Variants of a minibinder against peroxiredoxin-2

The target is peroxiredoxin-2 from Pongo abelii.

Target sequence: ASGNARIGKPAPDFKATAVVDGAFKEVKLSDYKGKYVVLFFYPLDFTFVCPTEIIAFSNRAEDFHKLGCEVLGVSVDSQFTHLAWINTPRKEGGLGPLNIPLLADVTRRLSEDYGVLKTDEGIAYRGLFIIDGKGVLRQITVNDLPVGRSVDEALRLVQAFQYTDEHGEGPCFASP

Starting binder sequence: GPPTAAEELEAFKADARNRYPRYEVRTRPITDKEGNPGNVAFFVIGRRVFFAVAAGDKFMVYLKKDEKAFEEKIRSLQ

Predicted complex (target, then binder):
């Protein structure tokens, strides 16, 4: 899927209502100036998503934060659906409390701009995007609906990009 | 300024009607444990009940697996 997301270029801007610590808050890409951002998309709340991936990112939020990186989840569901999912115990198919914001892409503009909108169903593919502190898109992963992303790989990539930011770019660097 | 709990409840109802047009959104009065009047807006998807509660200055959204769980939650808030 095409969109406006291109490695080496400014990441597409966004503004969306997020659930942050159980409250609704407007979140913009510019809020994260000076920090790395991992922006990951998932298809839908509740019915079609195993919460394991989102929970895994949430459990590792402090590891990202220590690197100066914030992790944001996105689906096309509203902030109300996100809040209900967070308020639902894991035993009942819920997320439980989260340590990362969930953004509501109700208009689908965010999914479309990042090239992950599955237009025939109006849901997002499993995209993961790494945006540096200058707002430049550094990495893109897009998986089809059934296969999630690795938290460890996202951490590795952030560290590797930060290493090259500090020490200069080298074609042989695979990990810090 | 930030929306009130009542305004959030109206936004919940509007979102539900837009996103789930084939489901009827219903409203019911509630009085919370502090005696504040409020409302519950809810609708049923399959067997599950999706609902929001606004009373006093508090607003919360829930999903429960069935009507029994919904009624238990509402009772616990009063």
């Amino acid at each position: 899927a095409s969109g406006n997301a291109r490695i080496g270029k400014p990441a597409p801007d966004f503004k969306a209502t997020a659930v942050v610590d159980g409250a609704f808050k407007e979140v913009k890409l510019s809020d994260y100036k000076g920090k790395y951002v991992v922006l990951f998309f998932y298809p839908l709340d509740f019915t079609f998503v195993c919460p394991t991936e989102i929970i895994a990112f949430s459990n590792r939020a402090e590891d990202f934060h220590k690197l100066g990186c914030e992790v944001l989840g996105v689906s096309v569901d509203s902030q109300f659906t996100h809040l209900a999912w967070i308020n639902t115990p894991r035993k009942e198919g819920g997320l439980g409390p989260l340590n990362i914001p969930l953004l509501a892409d109700v208009t689908r503009r965010l999914s479309e701009d990042y090239g992950v909108l599955k237009t025939d169903e109006g849901i997002a593919y499993r995209g993961l995007f790494i945006i540096d502190g200058k707002g430049v898109l550094r990495q893109i992963t897009v998986n089809d609906l059934p296969v999630g992303r690795s938290v460890d790989e996202a951490l590795r990539l952030v560290q590797a990009f930060q290493y090259t930011d500090e020490h200069g770019e080298g074609p042989c660097f695979a990990s810090p | 300024g930030p929306p009130t709990a009542a305004e959030e409840l109206e936004a919940f109802k509007a979102d539900a009607r837009n996103r789930y047009p084939r489901y009827e959104v219903r409203t019911r009065p509630i009085t919370d444990k502090e005696g504040n009047p409020g409302n519950v807006a809810f609708f049923v998807i399959g067997r599950r009940v999706f609902f929001a509660v606004a009373a006093g200055d508090k607003f919360m959204v829930y999903l429960k697996k069935d009507e029994k769980a919904f009624e238990e939650k509402i009772r616990s808030l009063q």

All structures and outcomes here are computed predictions, and none has been confirmed by experiment.

The first candidate makes the change A11L in the binder's first helix. The starting design has no reliable placement on the target, so A11 has no contacts to report. Predicted binding is about the same, and the start remains the incumbent. L11 rests against target F80, but that contact brings no evident gain in this background.

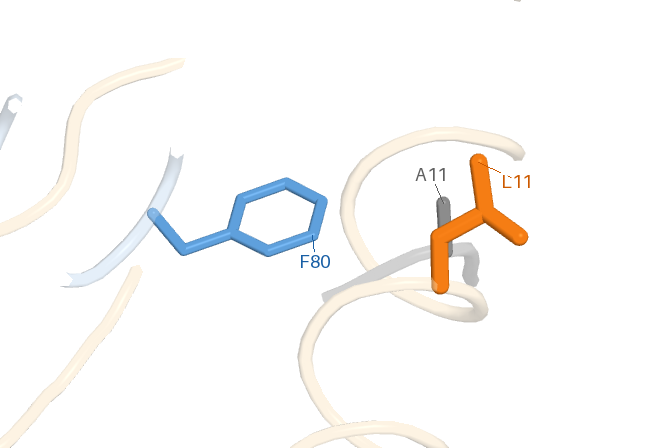
A11L beside target F80, with the old side chain in gray, the new one in orange and the target residue in blue. Here and below, any dashes link polar atoms that lie close in one sampled model; the text goes by what most predictions agree on, which may be fewer bonds.

D15T replaces an acidic residue on the same helix, whose partners are likewise undefined. Predicted binding is essentially unchanged, and D15 stays. The placement is still uncertain, so the structure says little about threonine here.

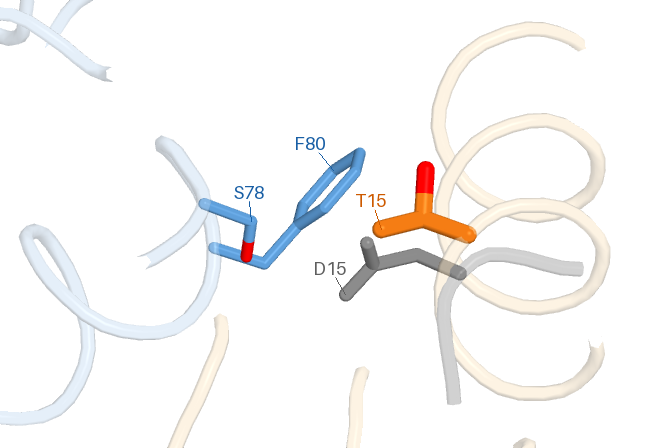
D15T, shown with target S78 and F80.

R48L swaps a charged residue in the third strand, also without assignable contacts, for a hydrophobic one. This candidate is predicted to bind worse and is dropped. Neither version settles convincingly on the target, leaving the loss unexplained.

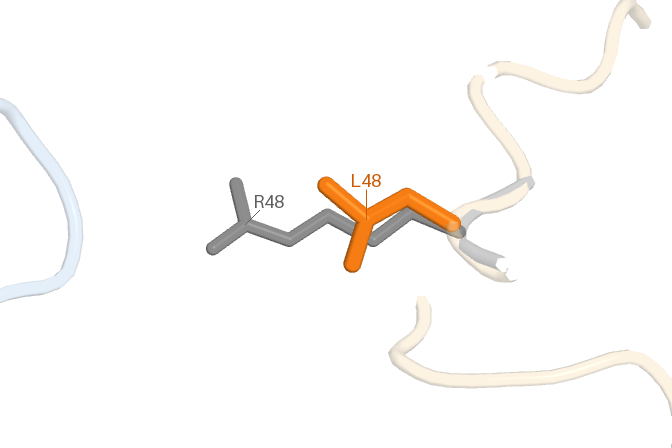
R48L, with the old binder laid onto the new pose and no target residue near enough to draw.

E8N puts a shorter, neutral side chain in the first helix, where the glutamate has no established partner. The candidate is predicted to bind slightly better and becomes the incumbent. N8 lies against target F24, and an uncharged amide may be an easier neighbour for that aromatic ring than a carboxylate.

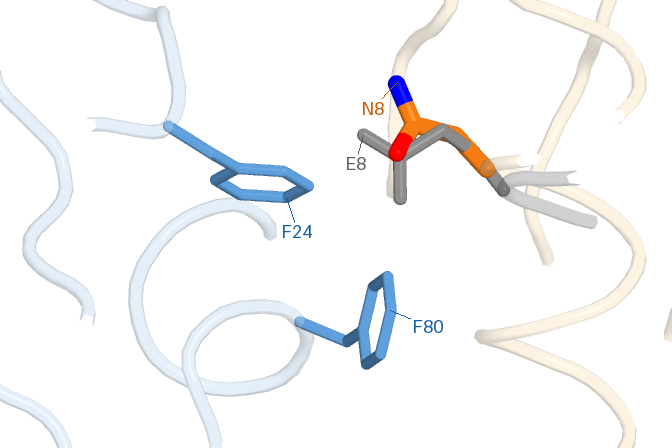
E8N, shown with target F24 and F80.

V61M alters the fourth strand, where the incumbent's valine nestles against target F80, L83 and A84 and makes a backbone hydrogen bond to target N87. With methionine the binder is predicted to bind worse, so V61 stays. The candidate has no dependable placement, possibly because the longer side chain does not fit the space valine fills.

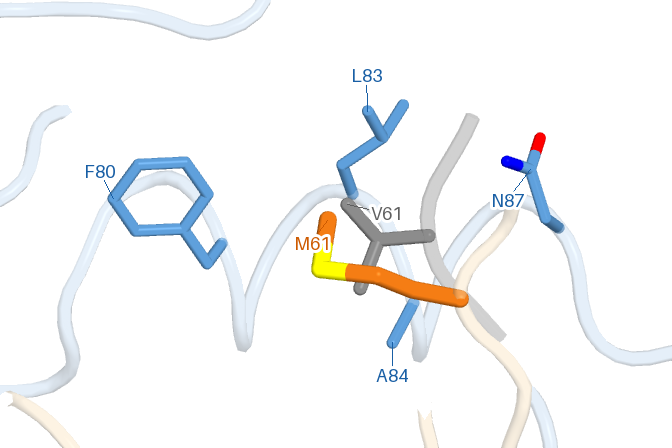
V61M among target F80, L83, A84 and N87.

V61I adds a single carbon to the same valine, at the same hydrophobic patch. It is predicted to bind worse and is set aside. The placement again becomes uncertain. Since isoleucine keeps valine's branching, the two results together suggest a limit on size.

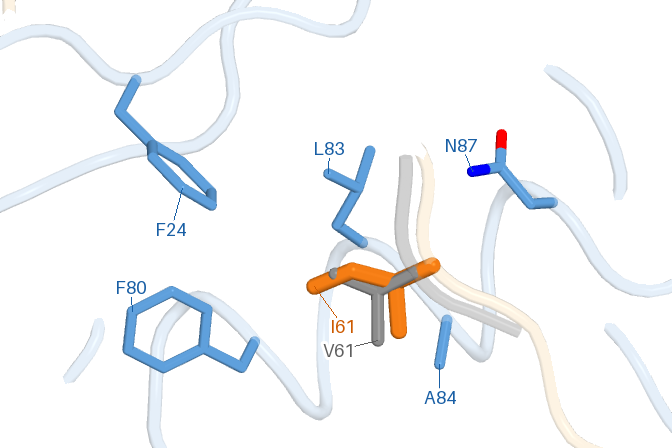
V61I among target F24, F80, L83, A84 and N87.

Next along the fourth strand, M60N replaces a methionine that only grazes target N87. The candidate is predicted to bind far better and takes over as the incumbent, carrying E8N with it. N60 forms a hydrogen bond to target N87, and elsewhere binder R19 gains a salt bridge with target D77. A short amide probably suits the target's asparagine better than a long nonpolar chain does, and may help seat the whole binder.

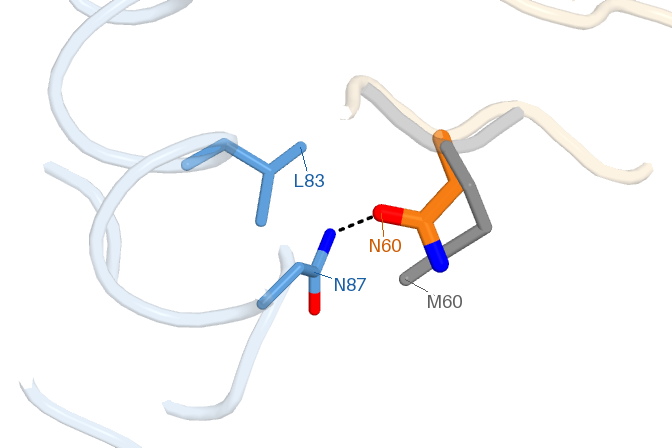
M60N, shown with target L83 and N87.

N60E exchanges that asparagine, the hydrogen-bond partner of target N87, for a longer, acidic residue. The result is predicted to bind far worse, and N60 is kept. E60 finds no lasting partner, and binder N8, F50 and V61 lose their contacts with target F24, F80 and L83, respectively. The spread of these losses suggests that position 60 helps hold the rest of the interface in register.

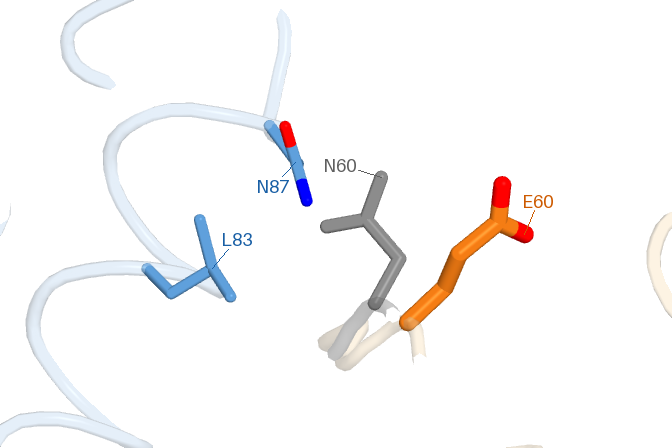
N60E, shown with target L83 and N87.

F59Y adds a hydroxyl to a fourth-strand ring that sits against target F24 and F80. This candidate is predicted to bind far worse and is discarded. It cannot be placed with confidence. One plausible reason is that the aromatic cluster offers the hydroxyl neither room nor a polar partner.

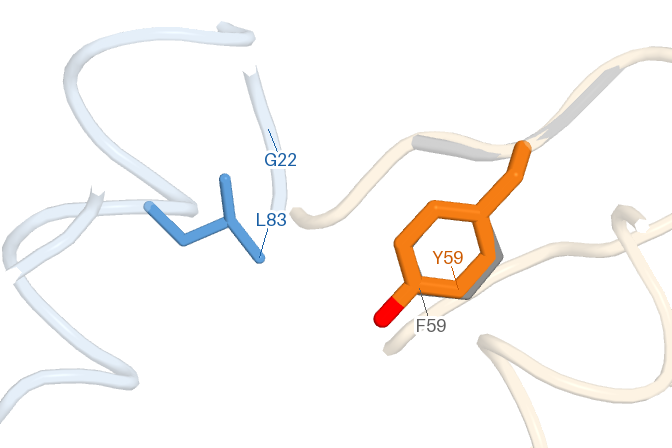
F59Y, with the old binder laid onto the new pose and target G22 and L83 drawn.

A11L is now made on the incumbent carrying E8N and M60N, in which A11 touches target F80. The candidate is predicted to bind better, and the change is carried forward. L11 also contacts target F80, while binder R19 loses its salt bridge with target D77 and binder F50 loses touch with F80. Leucine likely covers the ring more fully than alanine. Its neutral result in the starting design suggests that this helps only once the binder is well seated.

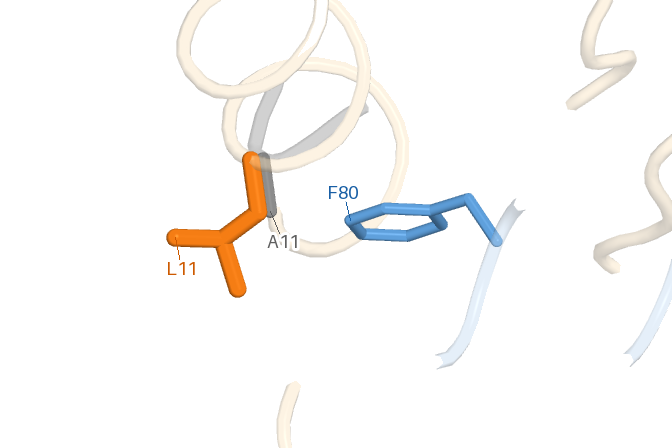
A11L, shown with target F80.

K68R trades one positive residue for another in the second helix, where the lysine makes no consistent contact with the target. Predicted binding holds level, and the incumbent stands. The arginine also finds no regular partner, which probably explains the indifference.

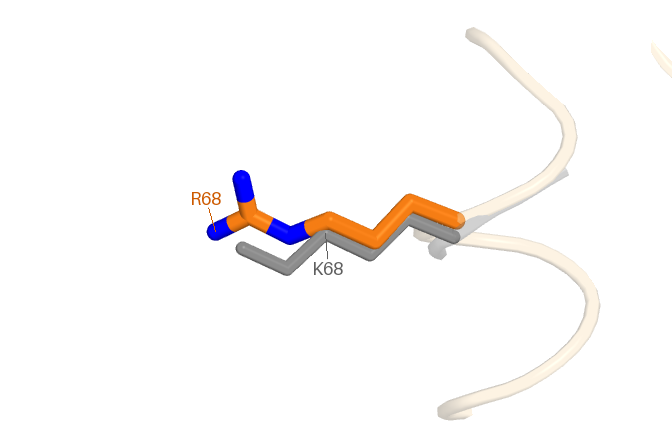
K68R, with no target residue close enough to draw.

N60I puts a branched hydrophobic side chain in place of the asparagine bonded to target N87. The binder is then predicted to bind far worse, and the change is rejected. No trustworthy pose emerges. Isoleucine's side chain cannot form a hydrogen bond, so the result fits a need for a polar link here.

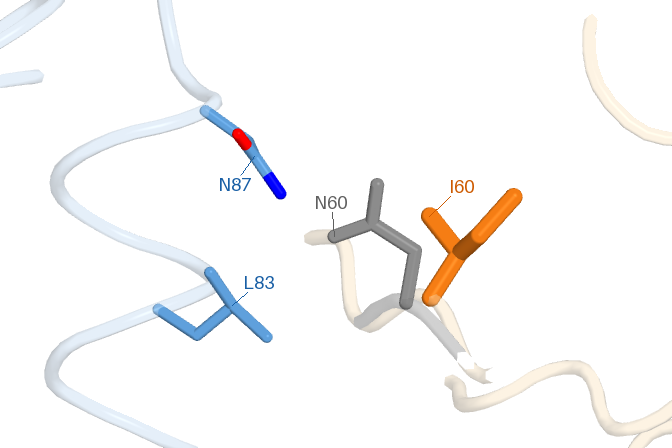
N60I, shown with target L83 and N87.

In the first helix, D15F replaces an aspartate that now hydrogen-bonds to target S78 and leans on target F80. The candidate is predicted to bind slightly worse, so D15 remains. F15 touches both target residues but gives up the hydrogen bond. Its larger nonpolar surface may repay only part of that loss.

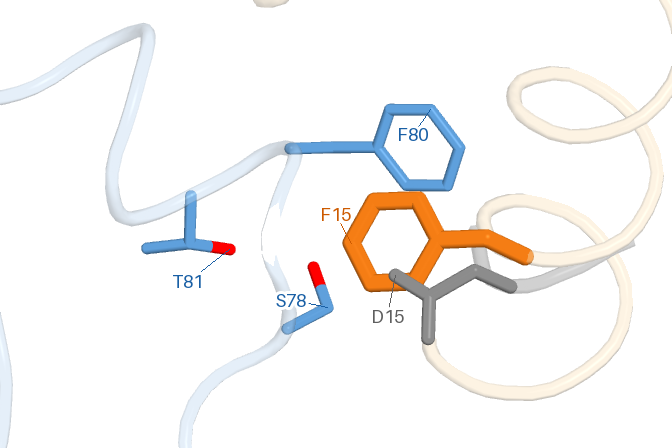
D15F, shown with target S78, F80 and T81.

F12V shrinks another first-helix residue that lies against target F80. It is predicted to bind far worse and is not kept. V12 still reaches target F80, and binder F50 regains its contact with that ring, so the list of partners alone does not explain the drop. Valine likely offers too little surface to stand in for an aromatic ring.

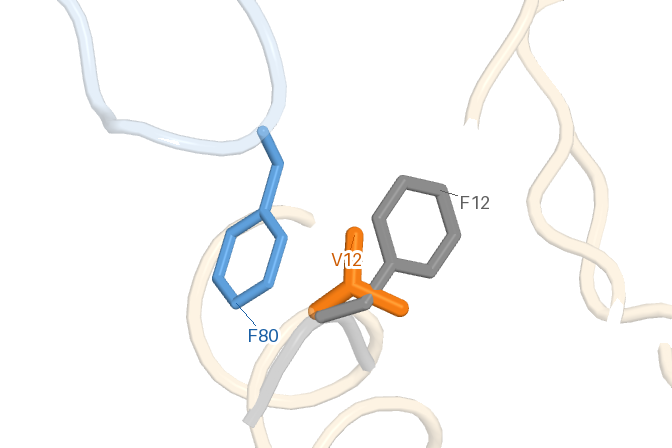
F12V beside target F80.

A55I enlarges a third-strand residue with no persistent target contact. There is no appreciable difference in predicted binding, and the incumbent is retained. I55 does not engage the target either. Binder R19 picks up a contact with target S78, and binder F50 one with target F80, without apparent benefit.

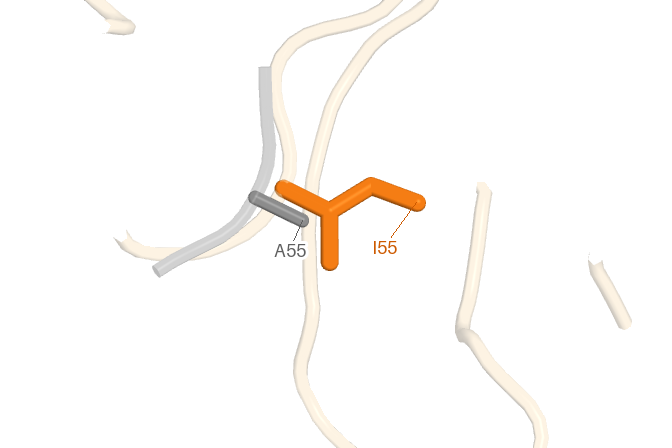
A55I, with no target residue near enough to be shown.

Y62L removes a fourth-strand aromatic ring that rests on target N87. With leucine the candidate is predicted to bind far worse, and Y62 stays. L62 merely brushes target A84 and N87, and a new contact between binder F50 and target F46 does not make up for it. Tyrosine's broad, flat side chain probably covers target N87 in a way leucine cannot.

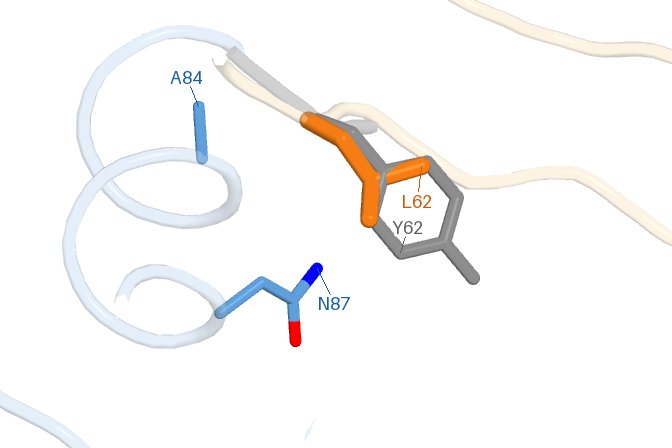
Y62L, shown with target A84 and N87.

N60D turns the amide that bonds to target N87 into a carboxylate of nearly the same shape. This candidate is predicted to bind worse, leaving the incumbent in place. D60 keeps a hydrogen bond to target N87, which may be why it costs less than glutamate or isoleucine. The remaining penalty could come from partly burying a charge, or from losing the amide's ability to donate a hydrogen bond.

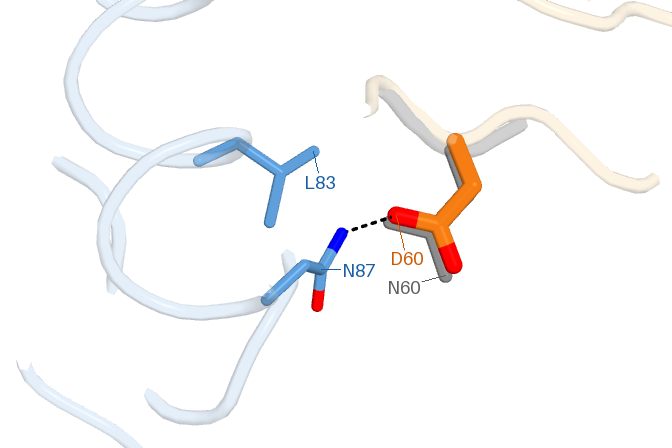
N60D, shown with target L83 and N87.

The best design overall carries E8N, A11L and M60N. It is predicted to bind far better than the start, with a confidently modelled interface.

Final binder sequence: GPPTAAENLELFKADARNRYPRYEVRTRPITDKEGNPGNVAFFVIGRRVFFAVAAGDKFNVYLKKDEKAFEEKIRSLQ

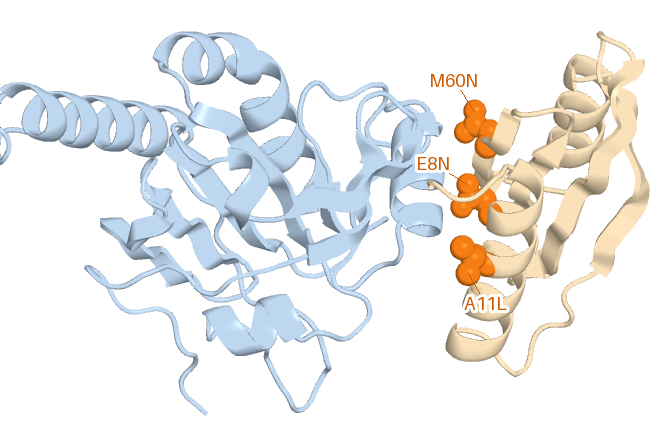
The whole final complex, with the target in pale blue, the binder in pale orange and the side chains that differ from the start as orange spheres.

The predictions favor a binder that surrounds target F80 with hydrophobic side chains while pairing with target N87. Around target F80, they favor leucine at binder position 11, phenylalanine at 12 and 59, and a compact valine at 61, which also meets target L83 and A84. At target N87, they favor a short, neutral amide at binder position 60, alongside tyrosine at 62 and the backbone hydrogen bond from 61. Asparagine at 8, beside target F24, and aspartate at 15, bonded to target S78, are milder preferences.

Other binder residues join the modelled interface but are not varied, so their needs remain open. F50 lies on target T81 and A84, and L63 on target F46. R19 hydrogen-bonds to the backbone of target V76 and touches target D77, though it sits near the like charge of target R108.

On the binder, the predictions argue against lengthening V61, adding a hydroxyl to F59, replacing the rings of F12 or Y62 with smaller aliphatic groups, and putting a hydrophobic or acidic side chain at position 60.